# Tuning a helical minibinder against a response regulatory domain

The starting design is a 79-residue minibinder that lays its second and third helices against a helix and nearby loops of the target, a response regulatory domain-containing protein from Sphingomonadaceae. None of these binders has been made or tested, so all structures and binding effects are computed predictions.

Target sequence: MEHILVVEDEMIVALDLEHILASAGHEVVGIAPDTETALELAPACSLALVDINLRDGATGPAIGTEIARRYGARVVFVTANPEQIGDAARFSLGHVRKPFDQASILRAIAEARDADSPGSFPDHPMSSAAPGASA

Starting binder sequence: SSEERELDRTVREAFAALYDYFKAKGAPRRQILDELAPIVQEMLPELYRRFPRISETAIFNVVNKHARQLLQDLARAAQ

Here is the predicted structure of the unmutated complex.
Amino acid sequence: MEHILVVEDEMIVALDLEHILASAGHEVVGIAPDTETALELAPACSLALVDINLRDGATGPAIGTEIARRYGARVVFVTANPEQIGDAARFSLGHVRKPFDQASILRAIAEARDADSPGSFPDHPMSSAAPGASA
Amino acid sequence: SSEERELDRTVREAFAALYDYFKAKGAPRRQILDELAPIVQEMLPELYRRFPRISETAIFNVVNKHARQLLQDLARAAQ
Repeated sequence: MEHILVVEDEMIVALDLEHILASAGHEVVGIAPDTETALELAPACSLALVDINLRDGATGPAIGTEIARRYGARVVFVTANPEQIGDAARFSLGHVRKPFDQASILRAIAEARDADSPGSFPDHPMSSAAPGASA
Repeated sequence: SSEERELDRTVREAFAALYDYFKAKGAPRRQILDELAPIVQEMLPELYRRFPRISETAIFNVVNKHARQLLQDLARAAQ
């Protein structure tokens, strides 16, 4: 189960995503239409679905980068134009191309969880925090 | 603020009426979302005009909060 932030400025699309996610056993911590709301809710999430183009402009890449770097949450972009992700891609675990369906959303989340599994090499050295464990 | 409280009350009352309407219909969630889409589309610009001192993002968040609560309450009632 993930605690998912939905960063989307079209409310009905965001509510549809919430239903898809809740039906799969995830908790949606909130819906954010812009940078300010997204960063306010970000501490509560383990995964974020982030649209590129939001109410405050094409701010999704910066939001996704900040969520990943500052809070360590998994990021999956949801976009019609994946090329607009840019350098933020290095902080994301994938993307879903718009228009999407339920299967594509759930597959992207599952793939993001697998890519960040305990058996993967971490990007951060602190993942060896278990007592006595270093490999 | 009192203006933010008035916004919340206004939206809460609108969604209370929508709850009664959707509950009486017993419609599945997809149909509720389809009907809710144009309602929200009309509601937001009206609220932006009525509460010009509250940011559009804050108004969006209030409507979103009540829409989420509506869908949760309807799902529970359908059990």

The middle of the interface is hydrophobic. Binder residues V40, F60, V63 and N64 surround target M11, while binder A37 rests on target I12 and binder L71 on target L15. Polar contacts run around the rim, where binder R30, E56 and R68 form salt bridges with target D16, R55 and E18, respectively. Binder T57 hydrogen-bonds to target D34, and binder R29 lies against target H19 while hydrogen-bonding to the backbone of L15.

Each mutant is compared with the parent, meaning the best design so far. Mutations are always in the binder.

## Along helix 3

R68N shortens a helix 3 arginine that lies against target E18 and pairs with its charge. The result is predicted to be a looser binder than the parent. The mutant has no reliable pose, so its contacts are unknown, but a short, neutral amide cannot supply the salt bridge.

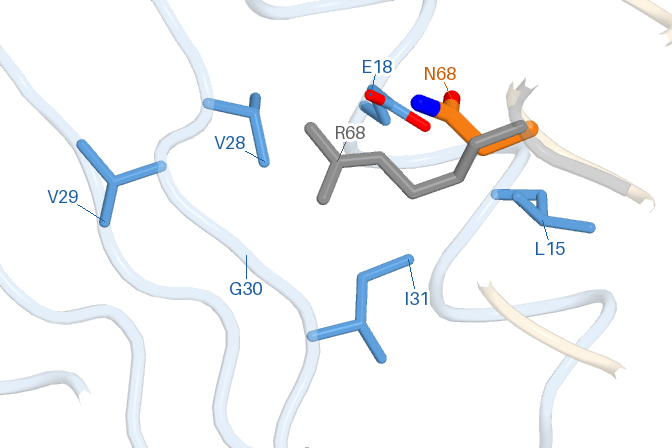
R68N laid onto the parent's pose near target L15, E18 and I31, with the old side chain gray, the new one orange and target residues blue. The close-ups each come from a single predicted structure, whose polar contacts are dashed; the description keeps to bonds found in a majority of the models.

E56D trims one methylene from the glutamate that pairs with target R55. Here the mutation keeps predicted binding steady, and the parent stays. Aspartate only grazes R55, and the bridge from binder R30 to target D16 also disappears, which suggests that neither ion pair contributes much.

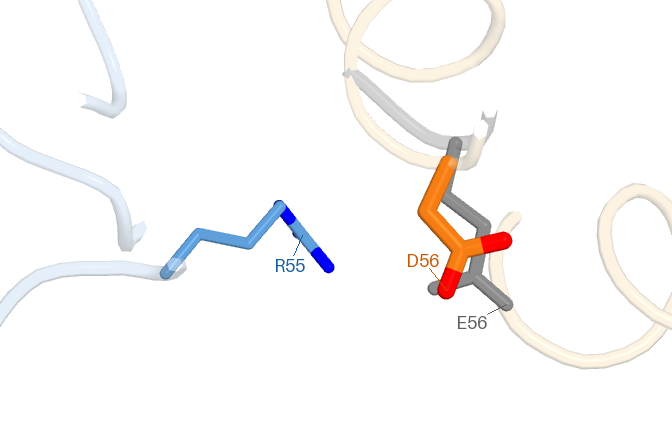
E56D beside target R55.

Q72H changes a helix 3 glutamine that has no consistent contact with the target. Predicted affinity is essentially unchanged, and the mutation is not kept. Histidine finds no partner either, presumably because the position lies outside the binding surface.

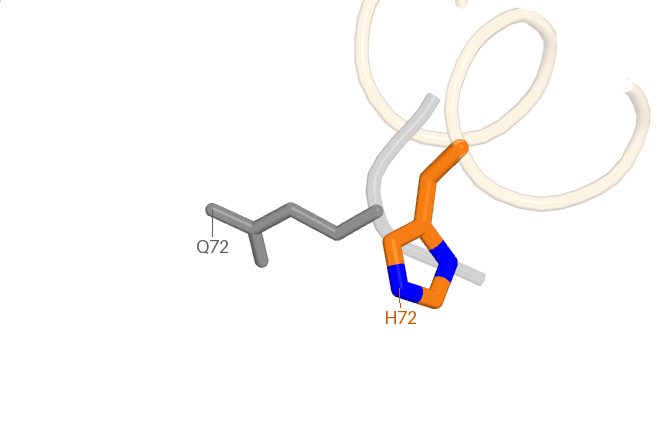
Q72H, with no target residue near enough to be drawn.

R68L puts a hydrophobic side chain in place of the arginine paired with target E18. This mutant's modelled binding is diminished. It does not settle into a dependable pose, and the likely problem is that leucine offers nothing to a carboxylate.

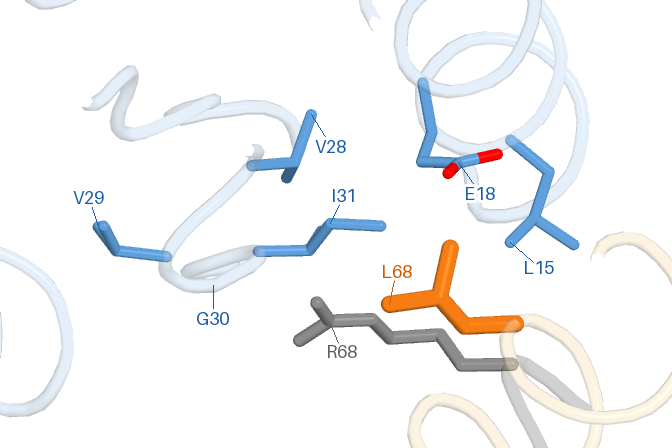
R68L with target L15, E18 and the stretch from V28 to I31.

R68I replaces the same partner of target E18 with a beta-branched residue. Predicted binding goes down. The pose is again too uncertain to interpret, though isoleucine, like asparagine and leucine, lacks both the reach and the charge of arginine.

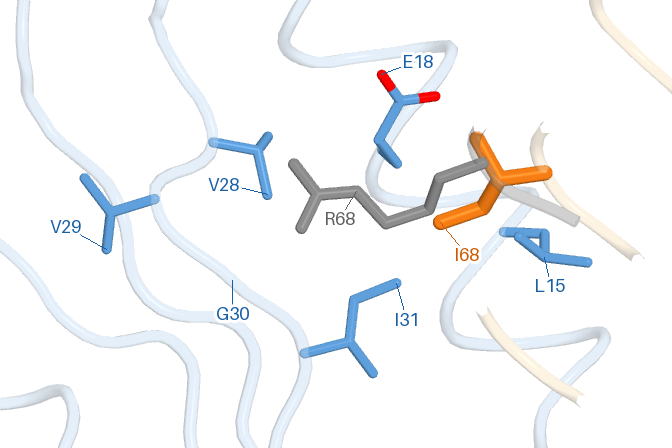
R68I near target L15, E18 and I31.

## Around target M11 and I12

L44Q makes a polar residue of a helix 2 leucine that just brushes target M11. The variant shows no real change in computed affinity and is set aside. Glutamine lightly touches target M11 and R55, and binder F60 gains contact with R55. The position seems peripheral enough to accept either chemistry.

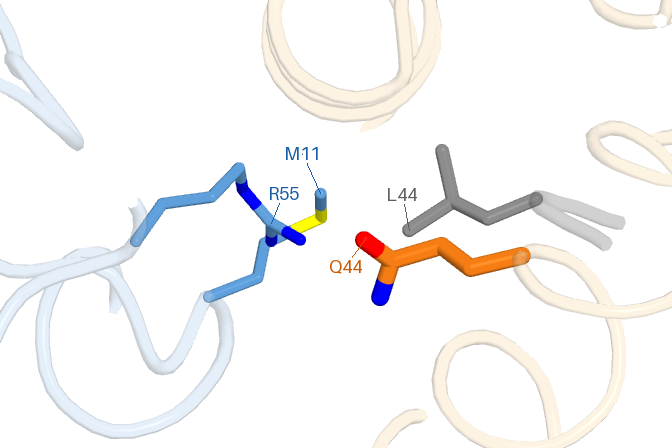
L44Q with target M11 and R55.

A37V adds two methyl groups to the helix 2 alanine resting on target I12. The resulting binder is expected to hold the target more loosely than the parent does. No trustworthy pose emerges. Alanine may fit where there is little spare room, and valine is also less comfortable in a helix.

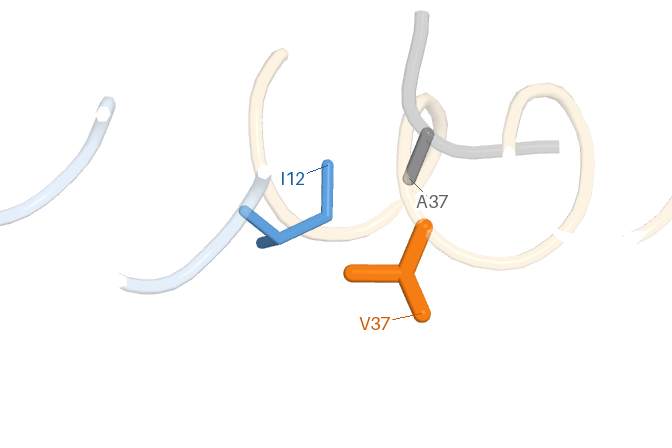
A37V next to target I12.

F60W enlarges the helix 3 aromatic ring that sits against target M11, I31 and P33. Here the mutation raises predicted binding by a large margin, and this mutant becomes the parent. Tryptophan keeps those contacts, extends to target D9 and R55, and hydrogen-bonds to the D9 backbone. Binder R68 also comes to rest on target L15. The indole probably helps by covering more of the target's loops while offering an NH donor, which phenylalanine lacks.

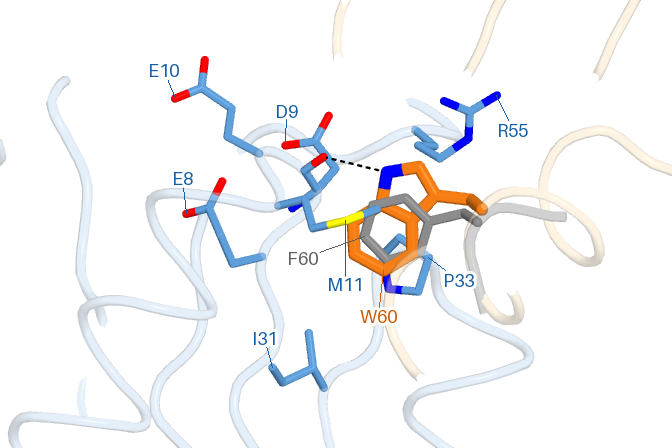
F60W among target D9, M11, I31, P33 and R55.

## Facing target L15, D16 and E18

R68N is now made in the W60 parent. In this setting the arginine lies across target L15, E18 and I31, forms its salt bridge with E18, and hydrogen-bonds to the backbone of target V28. Predicted affinity is sharply reduced. Asparagine still touches L15 and manages a hydrogen bond to E18, but that appears to be a poor substitute for a long, charged side chain.

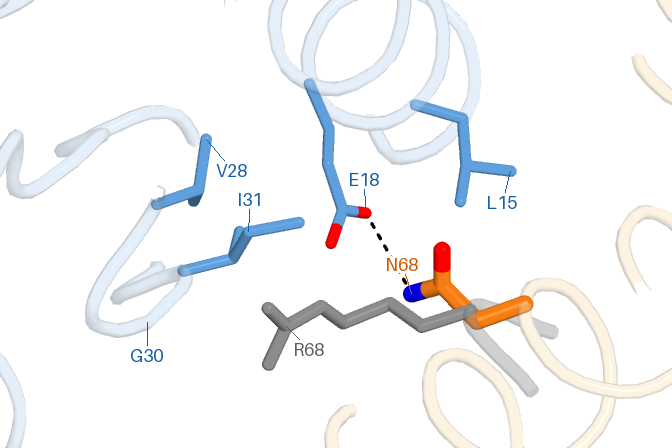
R68N with target L15, E18, V28 and I31.

R68V exchanges that arginine, with its E18 salt bridge and V28 backbone bond, for a small hydrophobe. The mutant's computed binding is greatly diminished. Valine retains only the contact with target L15, so touching that leucine is apparently a small part of what arginine provides.

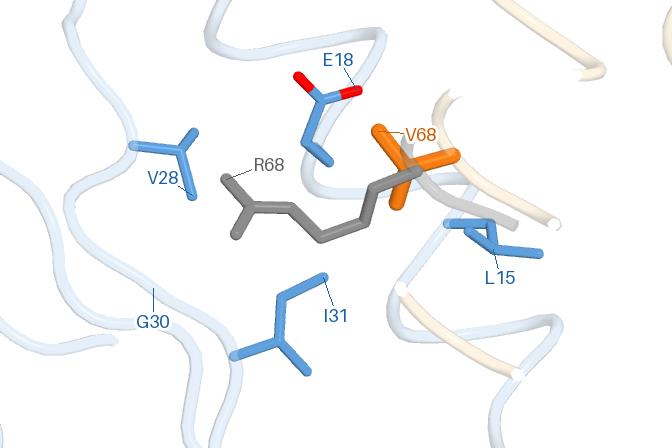
R68V amid target L15, E18, V28 and I31.

L33R puts a charge on helix 2 where leucine leans on target I12 and D16. Modelled binding goes down steeply. Arginine keeps both neighbors and even adds a salt bridge to D16, but binder R29 loses its hydrogen bond to the target L15 backbone and binder R68 leaves target I31. A plausible reading is that holding a charge beside hydrophobic I12 costs more than the ion pair returns. A new salt bridge does not guarantee a better interface.

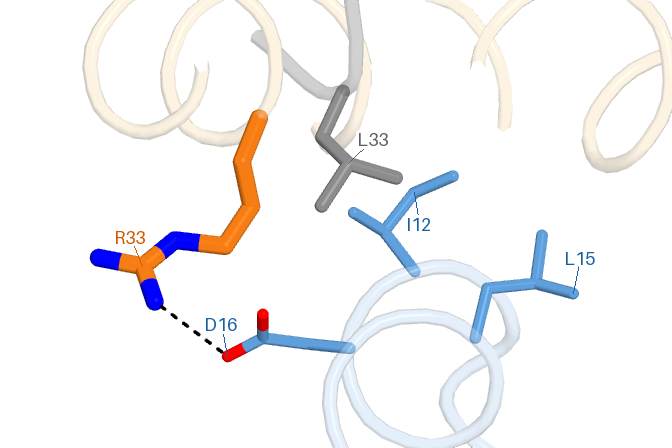
L33R facing target I12, L15 and D16.

L70M alters a helix 3 leucine that makes no lasting contact with the target. The prediction is no appreciable change in affinity, so the parent keeps leucine. Methionine does not engage the target either, as one might expect of a conservative swap away from the interface.

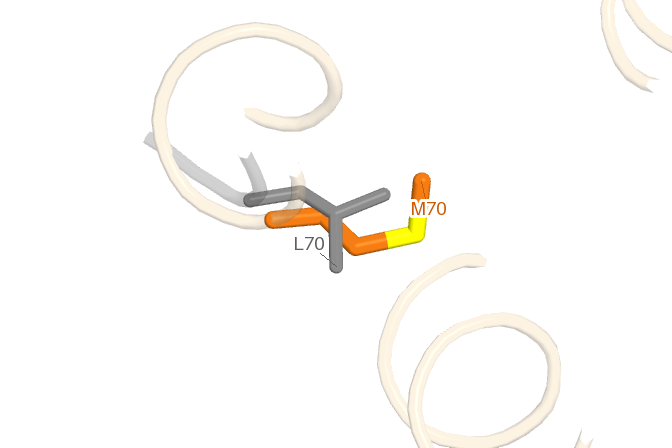
L70M, with no target residue in drawing range.

## The central patch and its neighboring loops

N64F places an aromatic ring where a helix 3 asparagine meets target M11 and I31. This yields a looser predicted binder than the parent. Phenylalanine touches both residues and adds target L15, but binder R68 no longer lies snugly against target E18 and I31. The rigid ring may be too bulky for this spot, even though its surroundings are hydrophobic.

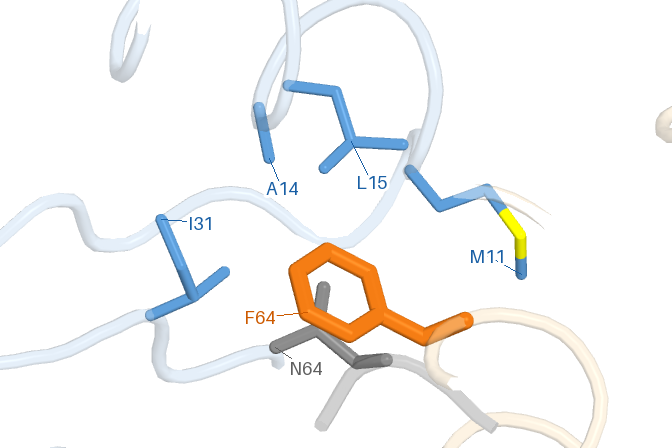
N64F with target M11, A14, L15 and I31.

L36R changes a helix 2 leucine that only skims target I12. Here the mutation lowers predicted binding severely. With no credible pose, contacts cannot explain the result. A charge at the edge of the hydrophobic patch may be hard to solvate, or the leucine may help hold the binder's own helices together.

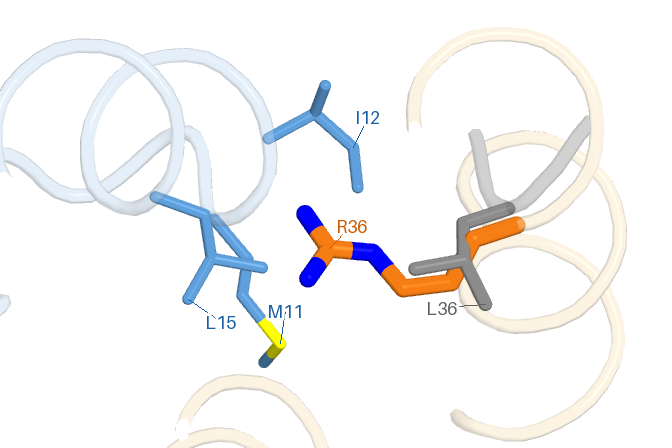
L36R superimposed on the parent's pose, near target M11, I12 and L15.

E56Y trades the glutamate paired with target R55 for a large aromatic residue. Computed affinity is reduced. Tyrosine rests against R55, which loses the salt bridge, a hydrogen bond from binder Y48 and its contact with binder W60. Since aspartate gives up the salt bridge without evident cost, the likelier trouble is the ring crowding this corner of the interface.

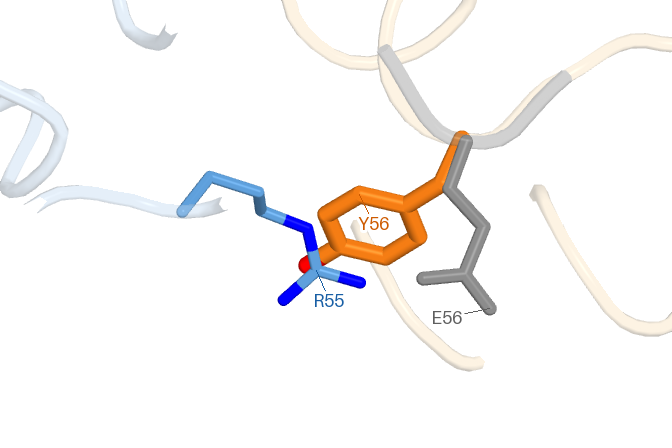
E56Y alongside target R55.

W60M removes the indole that spans target D9, M11, I31, P33 and R55 and bonds to the D9 backbone. The mutant's predicted binding is much diminished. Methionine reaches only P33 and R55. Farther out, binder R29 and T57 lose their hydrogen bonds to the target, and binder R68 parts from I31. This wider loosening suggests that the broad ring helps seat the whole binder in a way a slim, flexible chain cannot.

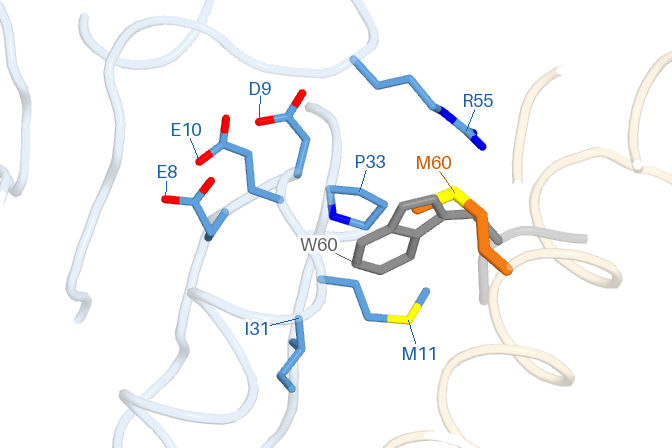
W60M surrounded by target D9, M11, I31, P33 and R55.

N64L replaces the asparagine on target M11 and I31 with a nonpolar residue of similar size. Predicted binding goes up, and this mutant, carrying both W60 and L64, becomes the parent. Leucine contacts target M11, L15 and I31, just as phenylalanine does, so its advantage probably lies in matching the hydrophobic surface with less bulk.

The surroundings adjust too. Binder V40 gains contact with target I12, and binder T57 hydrogen-bonds to target R55. Binder Y48 and E56 give up their polar links to R55, and binder R29 its bond to the target L15 backbone, so those interactions appear negotiable.

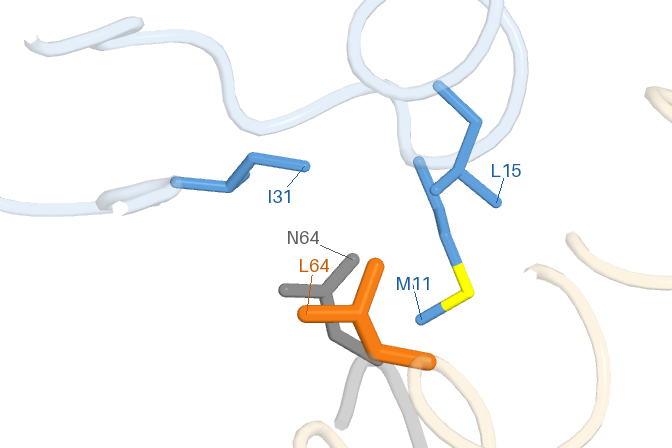
N64L against target M11, L15 and I31.

## The acidic rim

R68N is made in the parent carrying W60 and L64, where arginine touches target L15 and pairs with target E18. The variant shows a loss in predicted affinity. Asparagine keeps only the L15 contact, which suggests that the E18 salt bridge still matters with a more hydrophobic center.

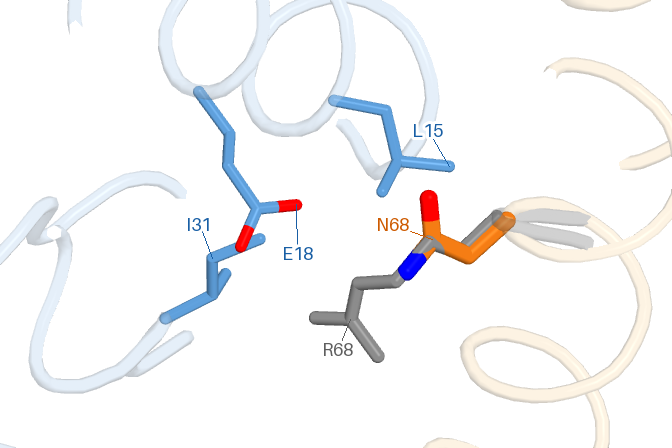
R68N close to target L15, E18 and I31.

R30V removes the helix 2 arginine that forms a salt bridge with target D16. The result is predicted to bind about as tightly as the parent, which is retained. Valine has no stable contact with the target, but neighboring binder R29 takes over the pairing with D16 and may make up the difference.

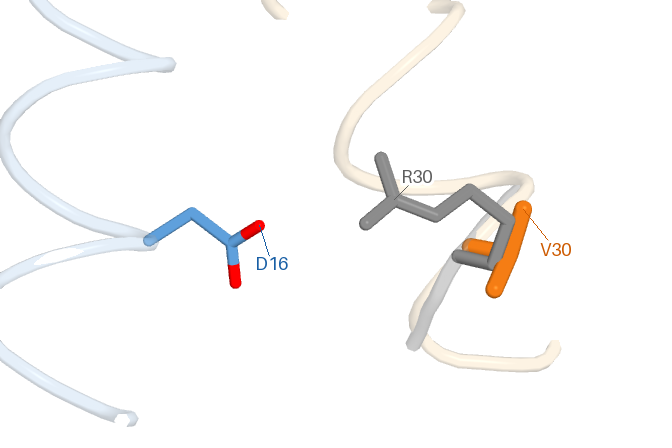
R30V opposite target D16.

## The interface as a whole

The best design is the starting sequence with F60W and N64L. It is predicted to bind far better than the start, and its interface is modelled with confidence.

Final binder sequence: SSEERELDRTVREAFAALYDYFKAKGAPRRQILDELAPIVQEMLPELYRRFPRISETAIWNVVLKHARQLLQDLARAAQ

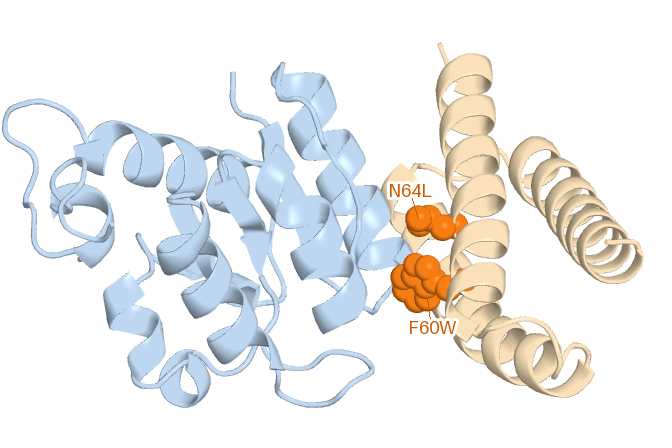
The final complex, with the target pale blue, the binder pale orange and the side chains from F60W and N64L as orange spheres.

The predictions favor close hydrophobic coverage of target M11, I12, L15, I31 and P33. At binder position 60, tryptophan does much better than phenylalanine or methionine. In the final model it rests on M11 and P33, and the D9 hydrogen bond is no longer evident, so ring size may matter more than that bond. Position 64 favors medium-sized, aliphatic leucine over either an amide or a phenyl ring. Binder L33, L36, A37 and V40 cover I12, while V63 and L71 meet M11 and L15, although positions 40, 63 and 71 remain unexplored.

On the rim, the predictions favor a long, positive side chain at binder position 68, facing target E18, where every replacement tried for arginine does worse. The salt bridges from binder R30 and E56 look dispensable, and positions 44, 70 and 72 tolerate the swaps tried without benefit. The changes to avoid, by the same predictions, are arginine at 33 or 36, a larger branched residue at 37, and a bulky aromatic ring at 56 or 64.